# A helical minibinder and its variants against an Azospirillum protein

Our starting design was an 85-residue minibinder whose three helices lay against a largely helical target, the DUF2783 domain-containing protein from Azospirillum. Every structure and outcome here was computed, and nothing was measured.

Target sequence: MTDNLPARVAALELLVEQLIYERVMMTDSPDTAVRTAMGMLTQMASERPGVPPAAVGALADVLAQVMMRLEESR

Starting binder sequence: SPAAETIKALAYILKYFNGLPMKGEYNKVIKLAKQAIKAAQEIIDQIEAAGDPELDELLKNLKNLLKVLKETLKKAKEARAKAQQ

Structure prediction before any mutation:
């Protein structure tokens, strides 16, 4: 019944990450949008002092990749 | 669970972006939002059918993500319609 659940969740995560990337690129200032989003993730991690959630780290990696792509386009 | 935390973080970030102006590639966002809505709904249906309490946190966060995704889709369609005038 749920034997393919991890794969389905991983696929959903990738879809939403790609959606966030496209959404960042649709803002007036993608650089500002990414910096704000990174600050939000940092705040989520600090609510659990000393042990940031692995999921927050993974999303931070996606946003860092967005920053790298923006820098390359300069 | 790591998956439940990831889904929560994704919804949190996407909700922030739902409050910002949207200009550019509306169809890319619309297509991705539709795909994500379908995927999220299918996972929700699967978890509800299983009735596994170990998945309650993931289920809660998926339902919230679904709500945020539907908002993204609505706003993208509205922005596209306005841009086509």
């Amino acid at each position: 019944m749920t034997d393919n659940l991890p794969a389905r969740v991983a696929a959903l995560e990738l879809l939403v990450e790609q959606l966030i990337y496209e959404r960042v690129m649709m803002t007036d200032s993608p650089d500002t949008a990414v910096r704000t989003a990174m600050g939000m993730l940092t705040q989520m991690a600090s609510e659990r002092p000393g042990v940031p959630p692995a999921a927050v780290g993974a999303l931070a990696d996606v946003l860092a990749q967005v920053m790298m792509r923006l820098e390359e386009s300069r | 669970s790591p998956a439940a935390e990831t889904i929560k973080a994704l919804a949190y970030i996407l909700k922030y972006f739902n409050g910002l102006p949207m200009k550019g590639e509306y169809n890319k966002v619309i297509k991705l939002a539709k795909q994500a809505i379908k995927a999220a709904q299918e996972i929700i249906d699967q978890i509800e059918a299983a009735g596994d309490p170990e998945l309650d946190e993931l289920l809660k966060n998926l339902k919230n993500l679904l709500k945020v995704l539907k908002e993204t889709l609505k706003k993208a369609k509205e922005a596209r319609a306005k841009a086509q005038q």

The binder's first helix set Leu10, Ile13 and Phe17 against a mostly hydrophobic surface. The following loop hydrogen-bonded to target Arg23 and Met26, the second helix ran back toward target Leu5, and the third added support. This was our first working design, the best so far, on which each variant was built and against which it was judged.

## P21Y, M22D and V29L

In the binder's loop, Pro21 hydrogen-bonded through its backbone to target Arg23, and Met22 touched target Arg23 and Met26. Second-helix Val29 met target Leu19, Glu22 and Met26. The predicted binding outlook for these substitutions was strongly negative. No reliable pose emerged, so blaming the loss of a rigid proline or a hydrophobic methionine would be conjecture.

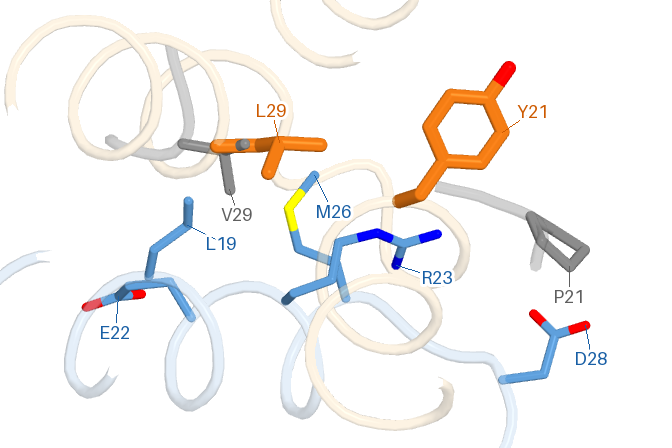
V29L and P21Y laid onto the earlier pose near target Leu19, Arg23 and Met26, with old side chains gray, new ones orange and target residues blue. Only one of the repeated predictions is pictured each time, with dashes for its possible hydrogen bonds; only those that persist from model to model count as bonds in the text.

## M22Q, G24W and Q35D

Binder Met22 lay against target Arg23 and Met26, loop Gly24 grazed that methionine, and second-helix Gln35 touched target Leu15. The substitutions left an equally good binder, as predicted. Gln22 and Asp35 kept the same partners, while Trp24 settled onto target Met26 without evident benefit.

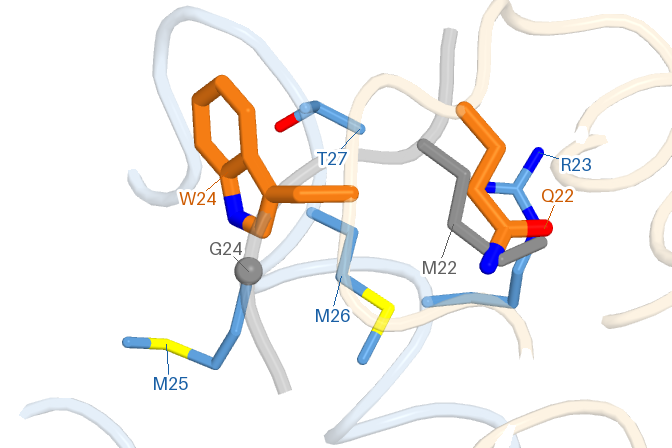
M22Q and G24W beside target Arg23 and Met26.

## E5G

Glu5, in the binder's first helix, formed a salt bridge with target Arg48. Our model estimated that glycine hardly changed binding. It only skimmed target Val51, Pro52 and Ala55, suggesting that the bridge had contributed little overall.

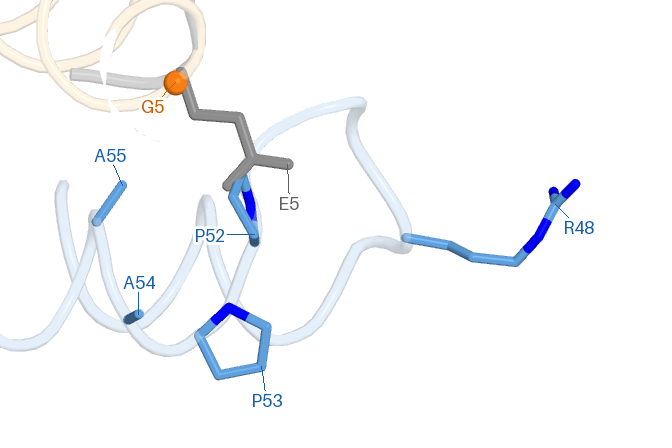
E5G near target Arg48, Pro52 and Ala55.

## I7M

On the same helix, Ile7 rested on target Val9. Methionine kept predicted affinity about unchanged. It reached target Leu12 and Glu13 instead, apparently an even trade.

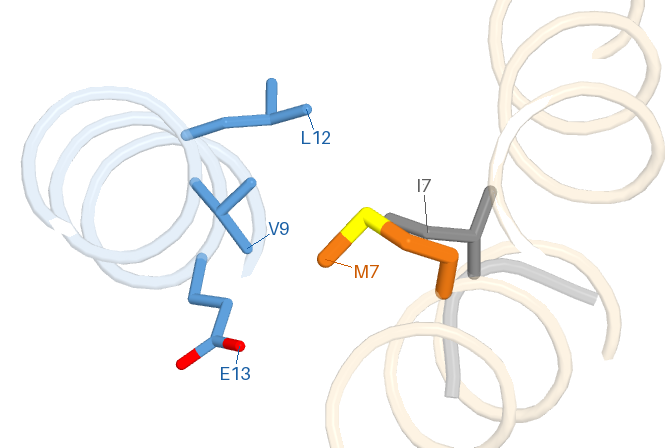
I7M with target Val9, Leu12 and Glu13.

## P21R

Here binder Pro21, whose backbone bonded to target Arg23, changed alone. Compared with the working design, arginine produced looser modelled binding. It merely brushed target Met26 and Thr27, and the hydrogen bond disappeared, although binder Asn18 gained a similar one. Proline may have held the loop in a useful shape.

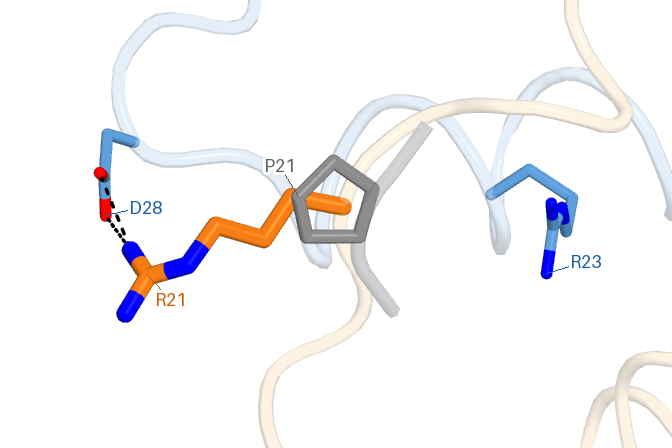
P21R near target Arg23 and Asp28.

## A36V

Ala36, in the binder's second helix, sat just within reach of target Leu12, Leu15 and Val16. Valine rendered the binder neither more nor less potent in the prediction. It met target Leu15 and Val16 more fully, but neighbouring contacts were lost, perhaps cancelling the gain.

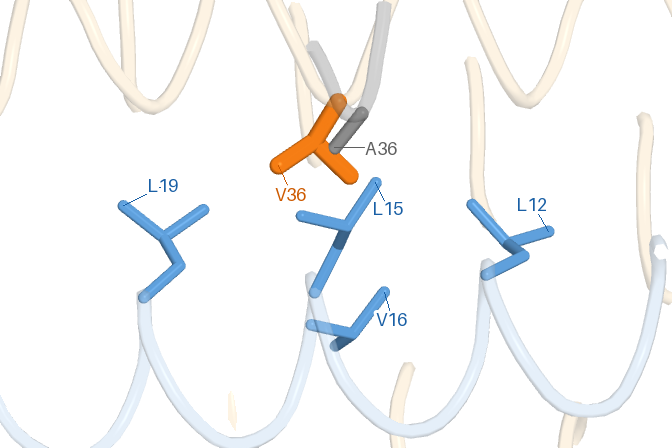
A36V among target Leu12, Leu15, Val16 and Leu19.

## I43W

Further along, binder Ile43 nestled against target Arg8, Val9 and Leu12. The computed outlook for tryptophan was negative. It kept those partners and added target Leu5, but contacts along the binder's first helix shifted. The large ring probably disturbed how the helices were seated.

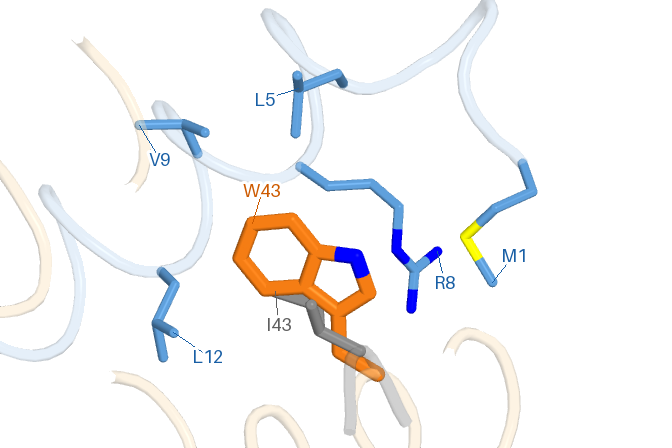
I43W with target Leu5, Arg8, Val9 and Leu12.

## E25N

Glu25, in the binder's loop, scarcely reached target Met26. Asparagine was predicted to leave an equally good binder. It stayed just as peripheral, which may explain why removing the charge mattered little.

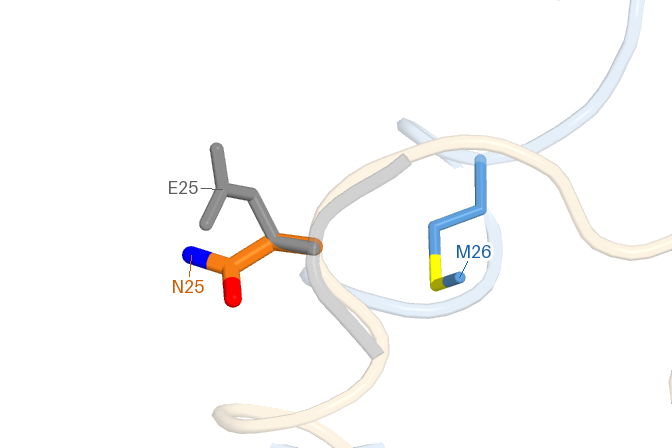
E25N beside target Met26.

## G24I

Next door, binder Gly24 also grazed target Met26. Our model estimated that isoleucine diminished binding. It made no closer contact, and binder Phe17 lost target Thr27. Since a variant with tryptophan here had been tolerated, branching near the backbone seemed a likelier problem than size.

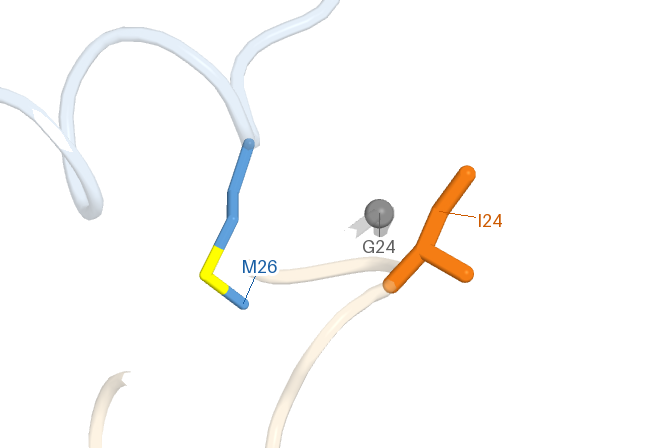
G24I beside target Met26.

## E5N, M22Q and Q46E

Binder Glu5 paired with target Arg48, and Met22 lay against target Arg23 and Met26. Second-helix Gln46 hydrogen-bonded to the target's Asn4, Arg8 and Met1 backbone. Together, the substitutions raised predicted affinity greatly, and this became the working design.

Asn5 now touched target Ala54 and Ala55, Gln22 kept the old partners, and Glu46 formed a salt bridge with target Arg8. Binder Ala9 gained target Ala58 and Leu59, but that had also happened in the neutral variant containing M22Q. No single substitution could take the credit.

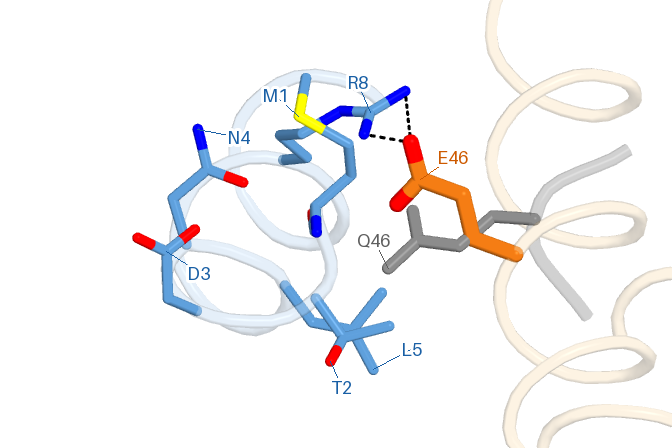
Q46E with target Met1, Asn4 and Arg8.

## E46Q

This variant returned binder Glu46, the partner of target Arg8, to glutamine. Against the new working design, it produced equivalent modelled binding. The original hydrogen bonds came back, so either polar residue seemed to serve. The preceding gain probably owed more to Asn5, Gln22 or both.

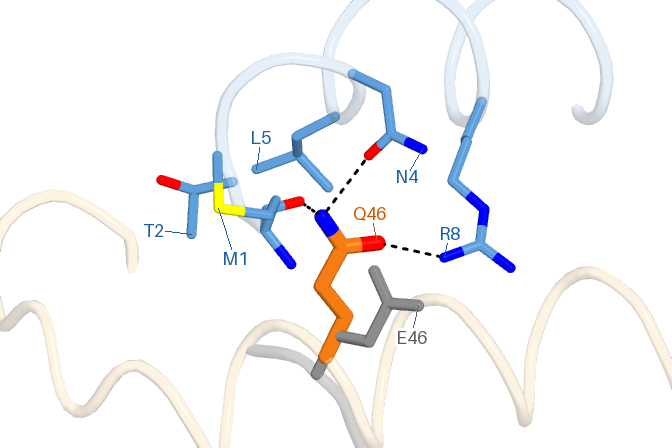
E46Q with target Met1, Asn4 and Arg8.

## I7L, A9Y and Y26F

In the binder's first helix, Ile7 touched target Val9, and Ala9 faced target Ala58 and Leu59. Second-helix Tyr26 met target Met26. The substitutions rendered the binder far less potent in the prediction. Leu7 added contacts and Phe26 kept its partner, while Tyr9 left target Leu59 and reached Ala54 and Ala55. Crowding at position 9 was plausible, though not isolated.

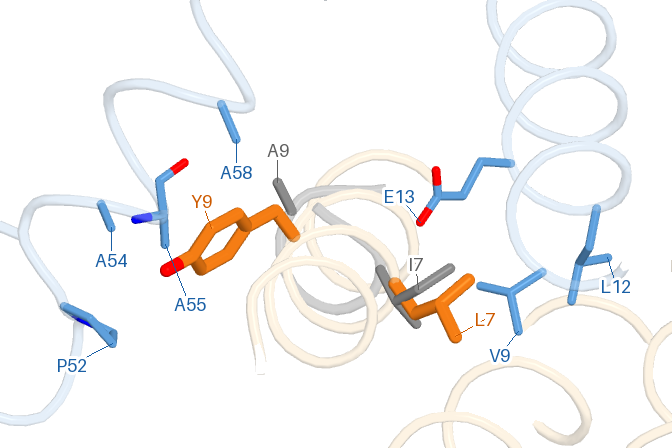
A9Y and I7L near target Val9, Leu12, Ala55 and Ala58.

## L62I

Leu62, in the binder's third helix, lightly brushed target Leu12. The predicted outlook for isoleucine was neutral. The contact remained marginal, consistent with a conservative swap at the edge of the interface.

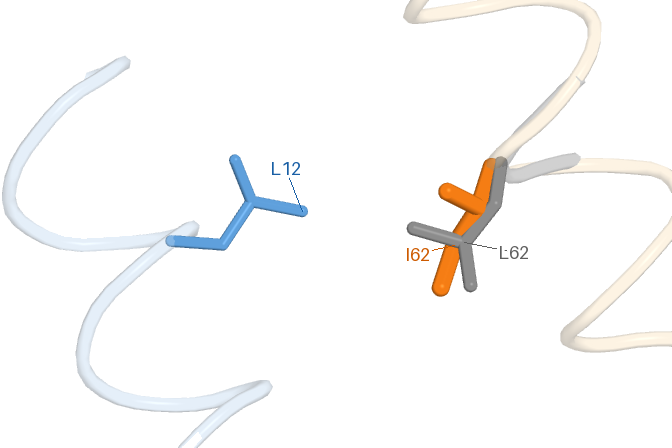
L62I near target Leu12.

## N5H, Y16W and A36L

Binder Asn5 touched target Ala54 and Ala55, first-helix Tyr16 covered target Ala37, Met40 and Leu41, and binder Ala36 met target Leu15. The substitutions left a binder of similar computed strength. His5 and Trp16 retained those partners, and Leu36 added target Val16 and Leu19. Losing binder Pro21's hydrogen bond may have offset the extra packing.

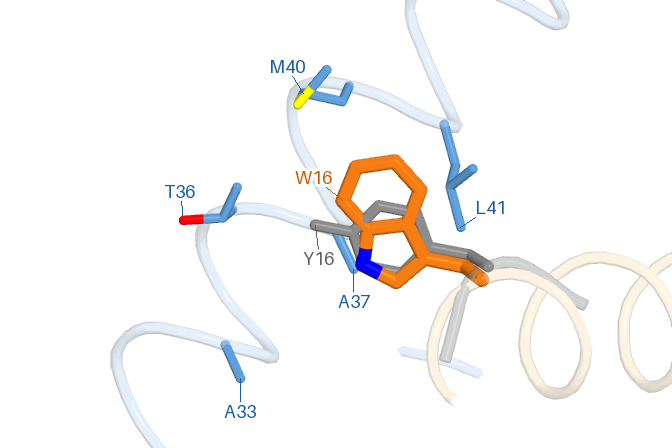
Y16W against target Ala37, Met40 and Leu41.

## K8L

Lys8, in the binder's first helix, had no lasting contact with the target. Our model estimated that leucine boosted binding, and it was carried into the working design. Leu8 only skirted target Val51, Pro52 and Ala55, but binder Tyr12 gained contact with that valine. An uncharged, hydrophobic side chain probably suited this nonpolar patch better.

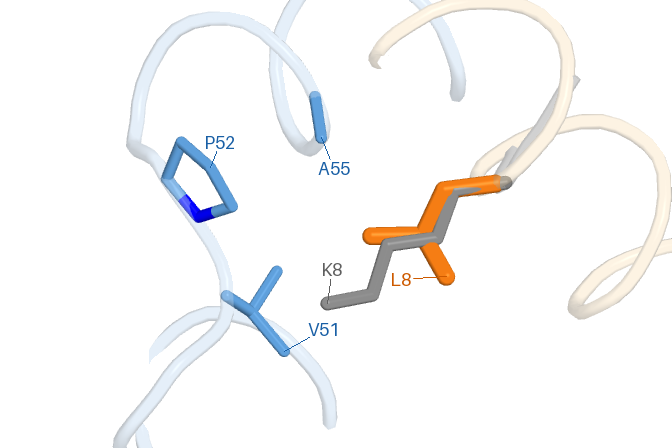
K8L near target Val51, Pro52 and Ala55.

## L65W

Leu65, in the binder's third helix, leaned on target Val16. Tryptophan lowered predicted affinity. It added target Leu12, but binder Ile7, Ala40 and Thr72 lost contacts, as though the ring had wedged the surfaces apart.

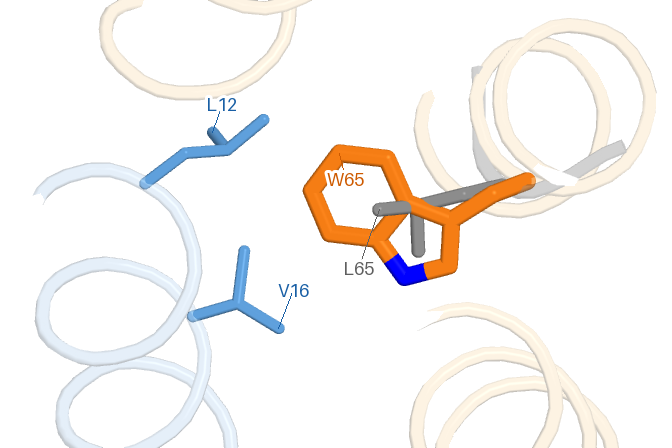
L65W against target Leu12 and Val16.

## L10Q, Y12L and N27D

First-helix Leu10 touched target Glu13, Val16 and Val62. Binder Tyr12 met target Met44 and Val51 and hydrogen-bonded to Arg48, while the binder's second-helix Asn27 had no regular partner. Compared with the working design, the substitutions produced equivalent modelled binding. Gln10 bonded to the target's Glu13 backbone, binder Leu12 found target Leu59, and Asp27 stayed clear. The new contacts may have balanced those lost.

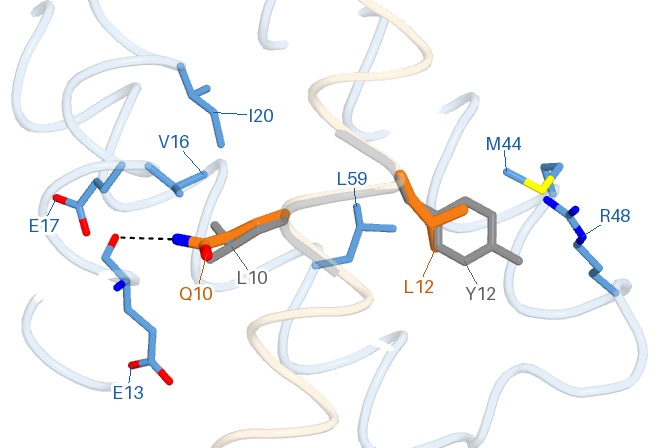
L10Q and Y12L with target Glu13, Val16, Arg48 and Leu59.

## A3Y, A9M and E42D

First-helix Ala3 grazed target Val9 and Glu13, binder Ala9 sat against target Ala58 and Leu59, and second-helix Glu42 skimmed target Arg8. The substitutions rendered the binder less potent in the prediction. Tyr3 reached target Pro6 and Val9, Met9 added target Ala55, and Asp42 stayed marginal, while binder Asn5 and Phe17 lost contacts. Bulk at position 9 was again a suspect, though unproven.

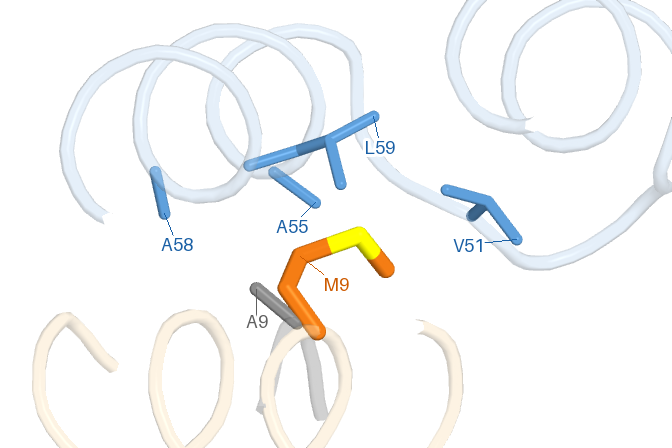
A9M among target Val51, Ala55, Ala58 and Leu59.

## E5N, K8L, M22Q and Q46E together

The best design carried these four substitutions. It had a confidently modelled interface and was predicted to bind far better than the start.

Final binder sequence: SPAANTILALAYILKYFNGLPQKGEYNKVIKLAKQAIKAAQEIIDEIEAAGDPELDELLKNLKNLLKVLKETLKKAKEARAKAQQ

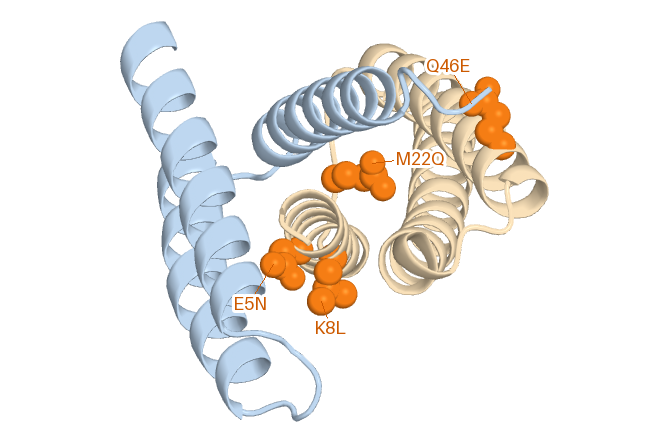
The final complex, with the target pale blue, the binder pale orange and side chains that differ from the start as orange spheres.

So what did this target want? The predictions favored a broad hydrophobic face, with binder Ile13, Tyr16 and Phe17 on the first helix and Val29, Leu32 and Ile43 on the second, supported by Leu65. Between those helices, they favored a loop that kept Pro21 and offered backbone hydrogen bonds to target Arg23 and Met26.

At the edges, they favored leucine at binder position 8, and asparagine at 5 together with glutamine at 22. Either glutamate or glutamine at 46 suited target Arg8. They disfavored tryptophan at 43 or 65, arginine at 21, isoleucine at 24 and, less certainly, large side chains at 9. Where an aliphatic side chain already fitted closely, the predictions favored keeping that fit over adding bulk.